# Residue replacements in a nanobody against a ClpX-type ZB domain-containing protein

The target is the ClpX-type ZB domain-containing protein from a Planctomycetota bacterium.

Target sequence: MAMPPYTIQCQACGAKASLKVASHWSDGETRELKTYSIVCDSCLDAALKMAKARHLHCQVLPGESIEPPGVWELGAGKSSGALVRRPDLENASQ

Starting nanobody, numbered sequentially along the chain: QVQLVESGGGSVQPGESLRLSCQASGRISSMNVWAWYRQAPGKQRELVARIYSNGDLMYGDSAWGRFTISRDNTRNTVYLQMTSLNVEDTAVYYCNGRRRSARSLDSVEDYWGRGTQVTVSS

The predicted pose of the binder on its target:
């Protein structure tokens, strides 16, 4: 019984995912990433457009904050705190 | 006053699944957000998952890809489906509901359950 390697599928197309689209969120006490999607390179532009729209309409309660969407590279075995942020990809509607 | 009661916790082996339930005394649709938090001994409480009234979702890093939050307004219950459990998931899990106060825009009504223990051991 061979387990597949840890493979995360693109939520838009099912290919191997490489990127996380998320916002930093806080309730004033804890900090987390609000993940909008996990996608491959080719689905990033659509994912960013959707994430920006969702961010604009996020319900933010008193004491909470949420930053604009960012992009992080996924890495094998890496937690969100260890992911490399890709600011160069965050305006990729070129 | 909304009362929250968690259930479904227990002891399981690594790789197994559990579903936690949170039964509310008031209508769950009245909250802006429902959440599950967890706290292991000696650790800070951390967010596991949130579900907003509009259906939007948020998962903490520890839950991503393995846990699913959902709600059933008919049964007045919020769920946490946990799969692929490992020993680091051992904690007390708390149900939480929040809504903006109707009397003050700067404040929230914040409701917590008593918690349910989840233990993952080989």
């Amino acid at each position: 019984m061979a387990m597949p390697p840890y493979t995360i599928q693109c939520q838009a197309c099912g290919a191997k995912a490489s990127l996380k689209v998320a916002s930093h969120w806080s309730d004033g006490e804890t900090r987390e990433l609000k993940t909008y999607s996990i996608v491959c390179d080719s689905c990033l532009d659509a994912a960013l457009k959707m994430a920006k729209a969702r961010h604009l309409h996020c319900q933010v309660l008193p004491g909470e904050s949420i930053e604009p969407p960012g992009v992080w590279e996924l890495g094998a075995g890496k937690s969100s705190g260890a992911l490399v942020r890709r600011p160069d990809l965050e305006n990729a509607s070129q | 006053q909304v009362q929250l009661v968690e259930s479904g916790g227990g002891s399981v082996q690594p790789g197994e699944s559990l579903r936690l339930s949170c039964q509310a005394s008031g209508r769950i649709s009245s909250m802006n957000v429902w959440a599950w938090y967890r706290q292991a001994p000696g650790k800070q409480r951390e967010l596991v998952a949130r579900i907003y009234s509009n259906g939007d979702l948020m998962y903490g890093d520890s839950a991503w890809g393995r846990f699913t939050i959902s709600r059933d307004n008919t049964r007045n219950t919020v769920y946490l489906q946990m799969t692929s459990l490992n020993v680091e998931d051992t904690a007390v899990y708390y149900c939480n509901g929040r809504r903006r106060s109707a009397r003050s825009l700067d404040s929230v009504e914040d409701y917590w359950g008593r918690g349910t223990q989840v233990t993952v051991s080989s």

Nothing here is measured in an assay: all structures and effects on binding are computed predictions.

## Round 1: N32Y, Y59Q, L105P

In the binder, N32 (CDR1) rests against target L61, while Y59 (CDR2) and L105 (CDR3) graze target L33 and P62, respectively. With N32Y, Y59Q and L105P, predicted binding is much weaker than for the starting design, which remains the baseline. No reliable pose emerges. Tyrosine may crowd the interface, or proline may distort CDR3.

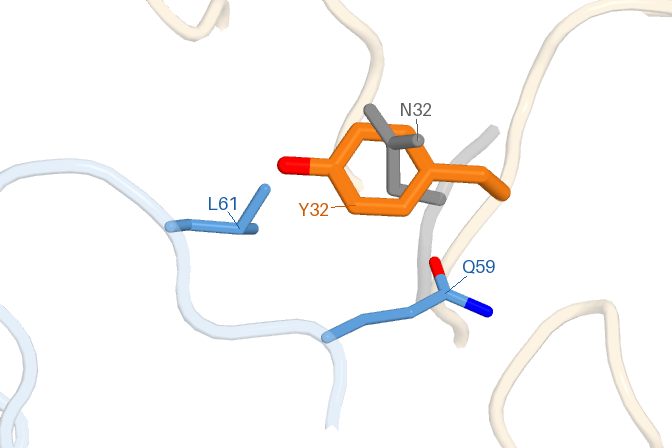
N32Y overlaid on the baseline pose, with the old side chain in gray, the new one in orange, and target Q59 and L61 in blue. Dashes in these pictures mark polar contacts in a single prediction; the description keeps to bonds found in a majority of the models.

## Round 2: D56E, Y59L, R98N

D56E lengthens the CDR2 acid that forms salt bridges with target K34 and R54, and Y59L alters a marginal contact. R98N replaces a CDR3 arginine that lies against target L61 and pairs with target E64. The variant scores far below the baseline. Its placement is uncertain; losing the charge at binder position 98 is one possible cause.

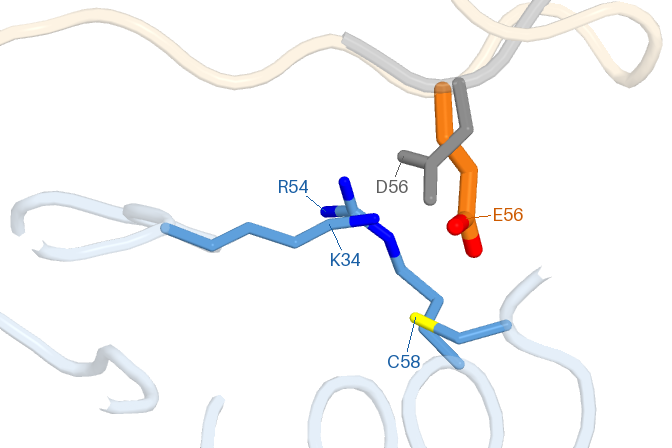
D56E on the baseline pose, with target K34, R54 and C58.

## Round 3: L57K

L57K puts a positive charge on a CDR2 residue that only brushes target K34 and R54. This replacement alone is expected to reduce affinity sharply. The new contacts are unresolved, but repulsion from those two basic target residues is plausible.

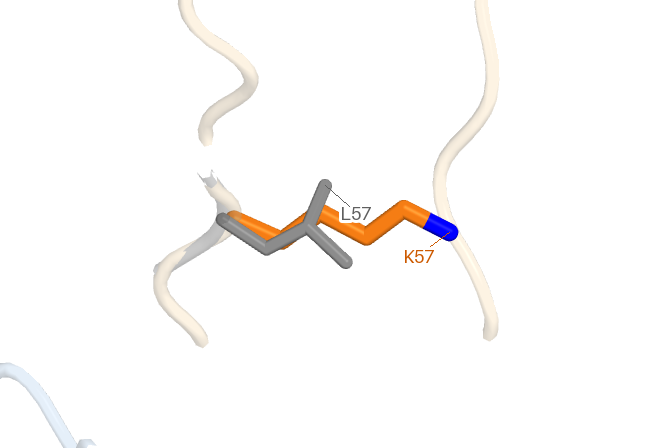
L57K on the baseline pose, with no target residue close enough to draw.

## Round 4: S53G, R98P, R100L

S53G removes a CDR2 hydroxyl that hydrogen-bonds to target Q59, and R98P removes the partner of target E64. R100L replaces a CDR3 arginine that bonds to the backbone of target V60 and touches target P62. The variant is predicted to bind worse. It adopts another pose, in which binder L100 meets target R54 and C58 and shares a backbone hydrogen bond with target Q59. Binder G53 and P98 make no lasting contact, so the gains apparently fail to cover the losses.

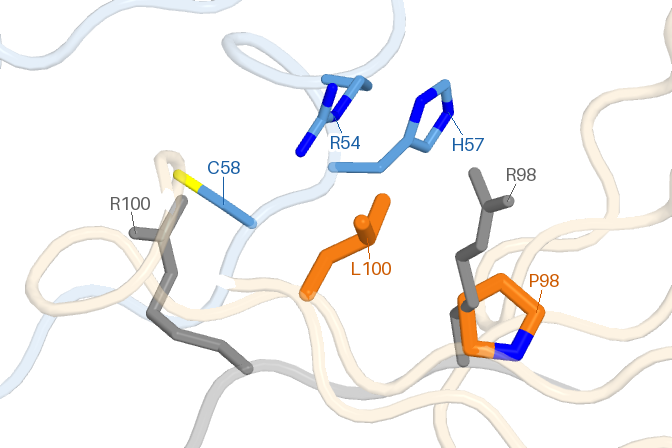
R100L and R98P near target R54, H57 and C58, with the baseline binder overlaid on the variant's pose.

## Round 5: S53G, D56N

S53G is paired with D56N, which neutralizes the acid facing target K34 and R54. Predicted binding is far weaker, and the pose is poorly defined. CDR2 probably cannot spare both its salt bridges here and its hydrogen bond to target Q59.

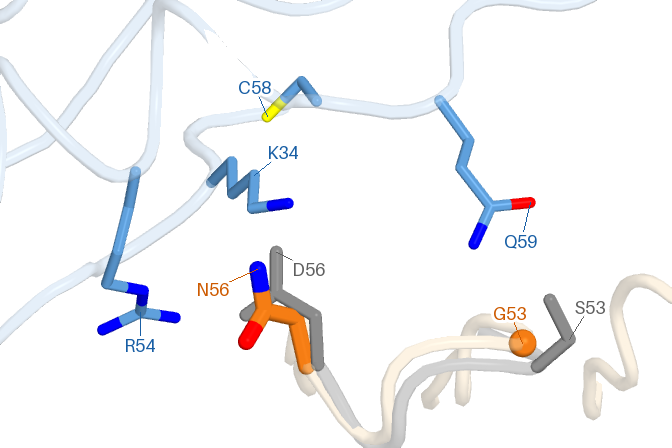
D56N and S53G on the baseline pose, with target K34, R54, C58 and Q59.

## Round 6: M58F, R98K, D106N

M58F replaces a CDR2 methionine nestled against target W25, E32 and K34. In CDR3, R98K keeps the charge facing target E64, and D106N neutralizes a residue skimming target P62. Together they score far below the baseline, without a dependable pose. A rigid ring may fit poorly where flexible methionine adapts, although M58F is not tested alone.

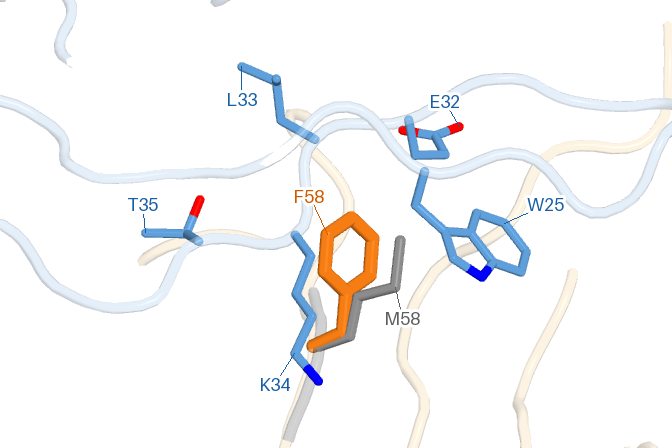
M58F on the baseline pose, among target W25, E32, L33, K34 and T35.

## Round 7: N32L, Y59F

N32L makes the binder's contact with target L61 nonpolar, and Y59F removes a hydroxyl from the residue near target L33. The pair is expected to reduce affinity. Leucine might seem a natural partner for leucine, but the pose is too uncertain to explain the result.

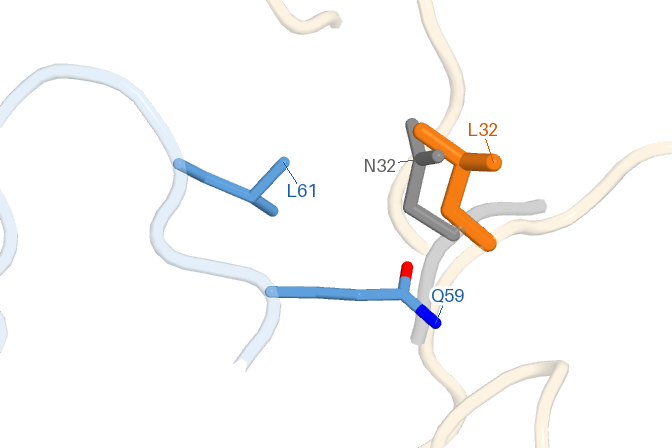
N32L on the baseline pose, beside target Q59 and L61.

## Round 8: Y59T, R100T, L105Y

R100T shortens the side chain that reaches target V60 and P62, while Y59T and L105Y change faint contacts with target L33 and P62. The variant is predicted to bind much worse and cannot be placed reliably. Threonine may be too short to reach the target backbone, though either accompanying replacement could also disturb a loop.

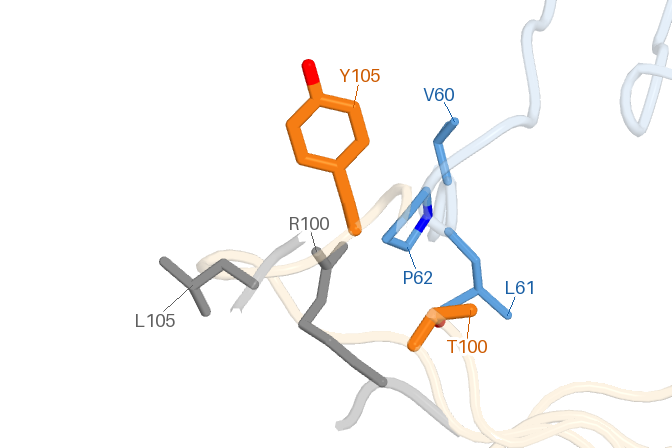
L105Y and R100T on the baseline pose, with target V60, L61 and P62.

## Round 9: N32S, R98K, S107R

N32S and R98K alter two binder residues that lean on target L61, and S107R enlarges a CDR3 residue at the fringe of target P62. Predicted binding is weaker. No trustworthy contacts are available; reduced packing around target L61 is one possibility.

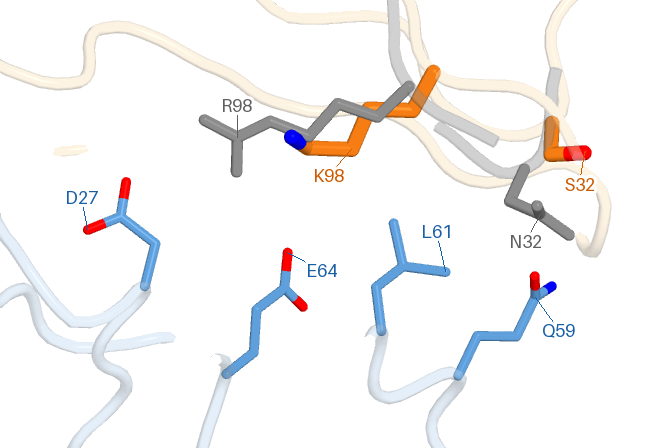
N32S and R98K on the baseline pose, with target D27, Q59, L61 and E64.

## Round 10: R50K, S53G, L57F

Within CDR2, R50K replaces an arginine that lies on target W25 and pairs with target E64. S53G removes the bond to target Q59, and L57F adds bulk near target K34 and R54. The combination scores below the baseline, with an unsettled pose. Lysine keeps the charge but lacks arginine's flat guanidinium group, which may suit the tryptophan ring better.

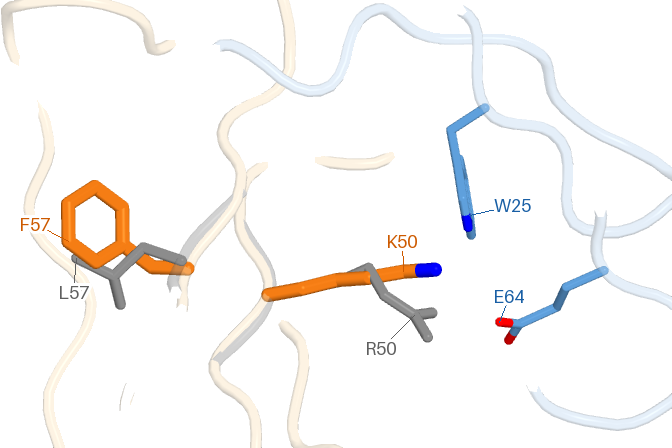
R50K and L57F on the baseline pose, with target W25 and E64.

## Round 11: R98K, L105R

R98K again changes the residue contacting target L61 and E64, now alongside L105R near target P62. Predicted binding is essentially unchanged, and the baseline is retained. Binder K98 still touches target L61 but loses the salt bridge, while binder R105 stays peripheral. That bridge therefore seems dispensable here, unless L105R compensates, and the declines in rounds 6 and 9 may owe more to the other replacements.

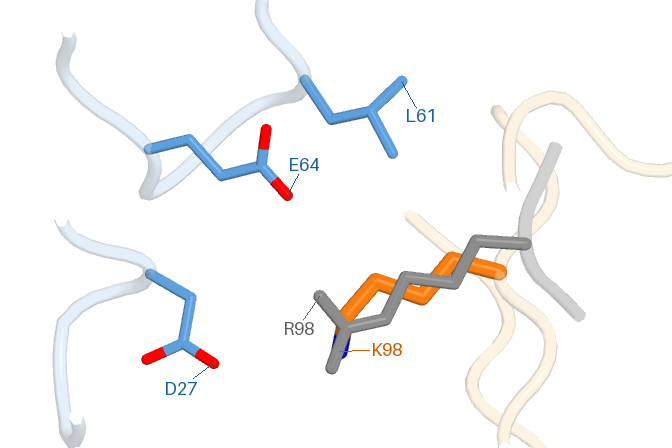
R98K with target D27, L61 and E64.

## Round 12: N54D, S107Q

N54D adds a negative charge where CDR2 lightly meets target H57 and Q59, and S107Q lengthens a residue near target P62. The variant scores far below the baseline. It has no reliable pose, and the slight original contacts do not explain so large a drop.

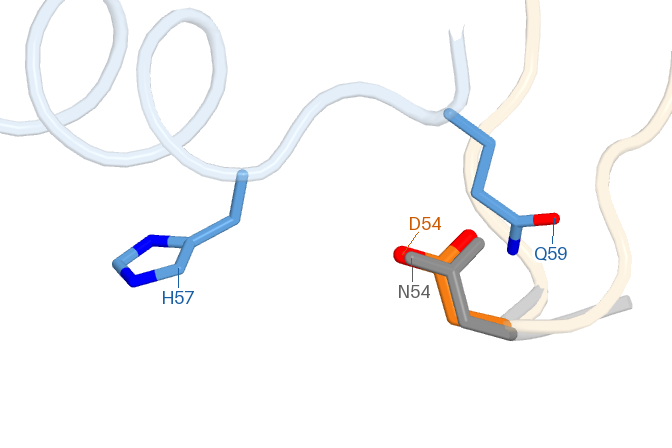
N54D on the baseline pose, beside target H57 and Q59.

## Round 13: L57I, V108N

L57I reshapes the side chain near target K34 and R54, and V108N replaces a CDR3 valine resting on target P62. The pair is expected to enhance affinity and becomes the new baseline. Binder N108 contacts target L61 and P62 and hydrogen-bonds to the latter's backbone, although binder R100 loses its bond to target V60. Since binder I57 remains marginal, the new amide is the likelier contributor, but neither replacement is isolated.

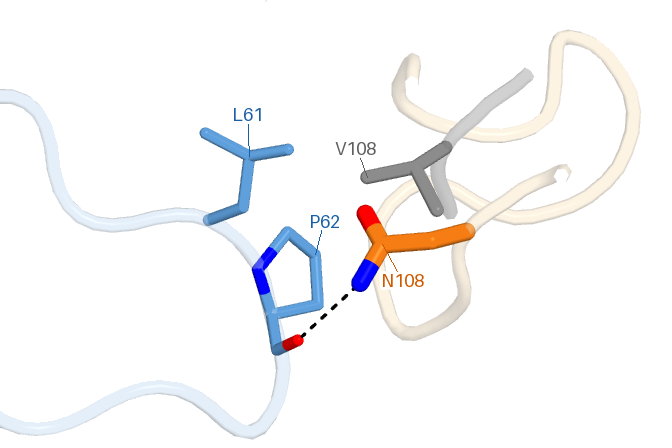
V108N with target L61 and P62.

## Round 14: Y52F, R99H

In this baseline, binder Y52 (CDR2) hydrogen-bonds to target W25 and lies against target Q59. Y52F removes its hydroxyl, while R99H changes a CDR3 residue with no persistent target contact. Predicted binding is much weaker, and the pose becomes uncertain. The hydroxyl may help position CDR2, or binder R99 may support the shape of CDR3.

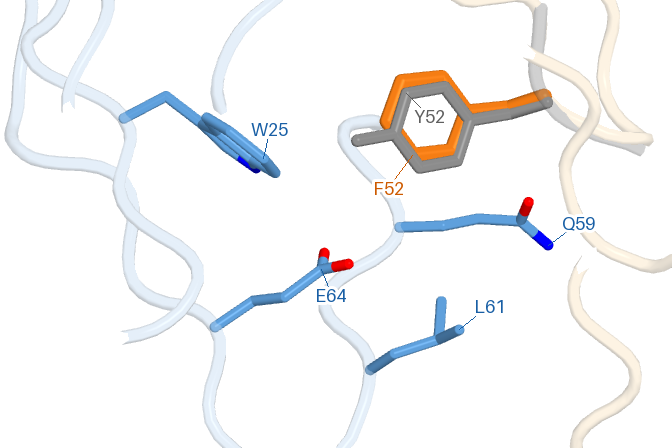
Y52F on the baseline pose, with target W25, Q59, L61 and E64.

## Round 15: D56E

D56E, now alone, adds a methylene to the acid bridging target K34 and R54. The variant is predicted to bind better and is carried forward. Binder E56 keeps both salt bridges and also packs against target K34, R54 and C58, suggesting that the longer reach gives a closer fit. Binder I57 gains a backbone hydrogen bond to target K34, and binder R98 bonds to the backbone of target D27.

In exchange, binder N54 loses packing against target Q59, and binder D61 leaves target S80 and nears the like-charged target E32. The decline in round 2 thus probably reflects the accompanying replacements or the earlier baseline.

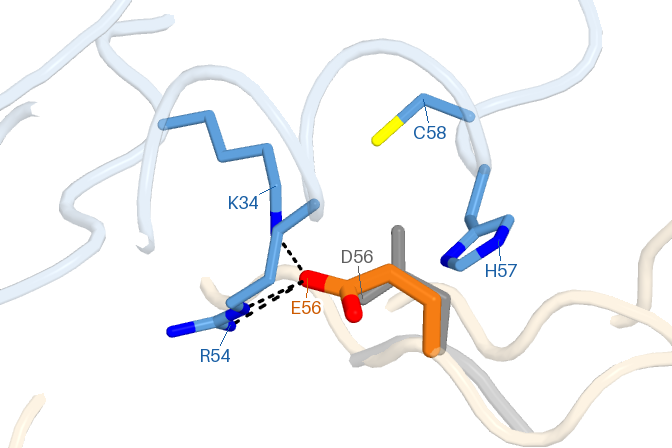
D56E with target K34, R54, H57 and C58.

## Round 16: N54V, R98T

N54V removes an amide that now bonds to the backbone of target H57. R98T shortens the arginine engaging target D27, L61 and E64. These replacements are expected to reduce affinity greatly, and they yield no dependable pose. Valine's side chain cannot hydrogen-bond, and threonine lacks arginine's reach and charge, so both may contribute.

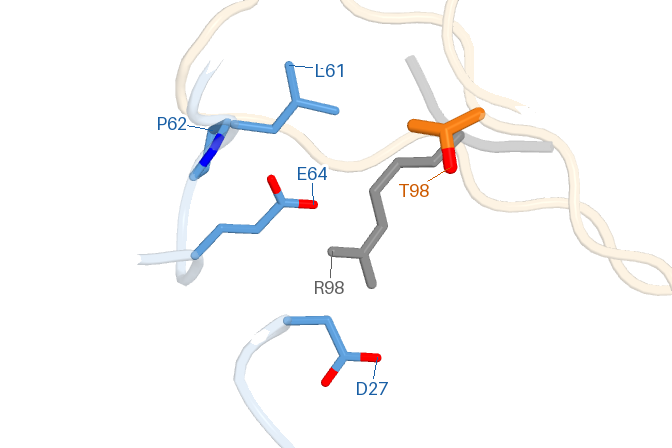
R98T on the baseline pose, with target D27, L61, P62 and E64.

## Round 17: N32V, Y52F, R98Y

N32V replaces an amide that now bonds to target Q59 and touches target L61. Y52F alters the ring against target C58 and Q59, and R98Y removes the charge facing target D27 and E64. The variant scores far below the baseline. Its contacts are unresolved, but stripping polar interactions from several loops at once is a plausible cause.

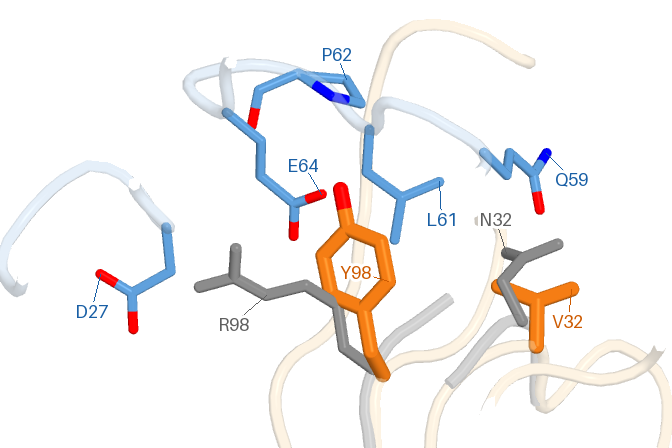
N32V and R98Y on the baseline pose, with target D27, Q59, L61, P62 and E64.

## Round 18: N54S, I57L, L105R

N54S shortens the residue bonded to the backbone of target H57. I57L restores leucine where the binder backbone bonds to target K34, and L105R changes a glancing contact with target P62. Predicted binding is stronger, and all three enter the baseline.

Binder S54 keeps the hydrogen bond and adds packing against target H57, while binder positions 57 and 105 keep their contacts. Binder framework residues E46 and L47 lose contact with target E32, removing a like-charge encounter and some packing. A compact polar residue may fit position 54 better, though the gain belongs to the set.

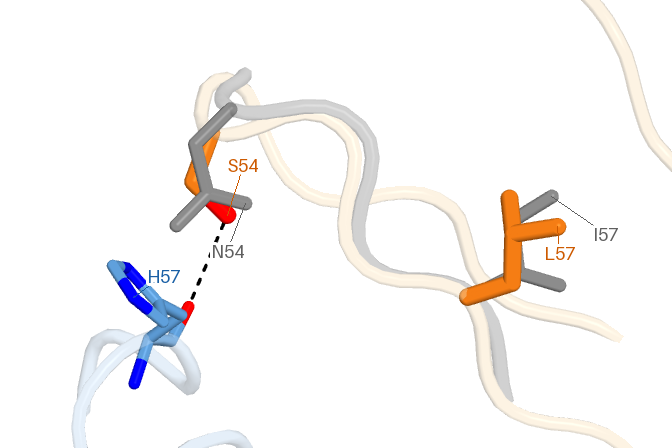
I57L and N54S with target H57.

## Round 19: R50I, E56D

R50I removes the arginine contacting target W25 and E64, and E56D shortens the acid lying against target K34, R54 and H57. The variant is predicted to bind far worse and has no reliable pose. Aspartate at position 56 supports a defined interface in earlier baselines, so the loss of binder R50 is probably the larger problem.

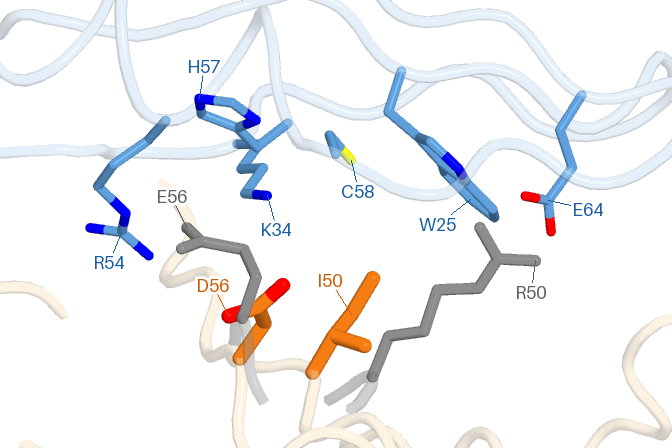
E56D and R50I with target W25, K34, R54, H57, C58 and E64.

## Final design

The best design is that of round 18. It differs from the start by N54S, D56E, L105R and V108N, has a confidently modelled interface, and is predicted to bind far better.

Final sequence: QVQLVESGGGSVQPGESLRLSCQASGRISSMNVWAWYRQAPGKQRELVARIYSSGELMYGDSAWGRFTISRDNTRNTVYLQMTSLNVEDTAVYYCNGRRRSARSRDSNEDYWGRGTQVTVSS

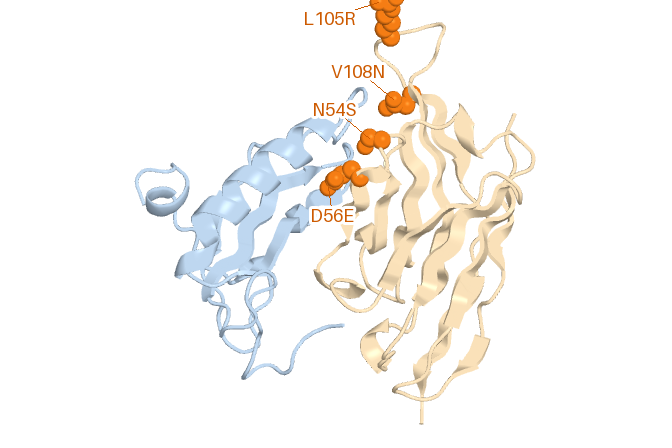
The final complex, with the target in pale blue, the binder in pale orange and side chains that differ from the start as orange spheres.

## What the predictions favor

In binder CDR2, the predictions favor an acid at position 56 facing target K34 and R54; the advantage of glutamate over aspartate is the only gain isolated by a single replacement. Evidence from combined replacements supports arginine at 50 for target W25 and E64, tyrosine at 52 beside target Q59, a small neutral hydrogen-bonding residue at 54 for target H57, and flexible methionine at 58.

Along the target loop from Q59 to E64, the favored binder residues combine packing with polar bonds: asparagine at 32 and 108, and arginine at 98 and 100. Lysine at 98 is tolerated in one combination. Binder framework residues Y37, R45, L47, D61 and W64 complete the modelled interface but are untested.

The predictions argue against lysine at binder position 57, near the target's basic patch, where leucine and isoleucine both serve. Every variant with an uncharged residue at binder position 50, 56, 98 or 100, glycine at 53, or a replacement of binder N32 or Y59 also scores below its baseline, although each carries other changes that may share the blame.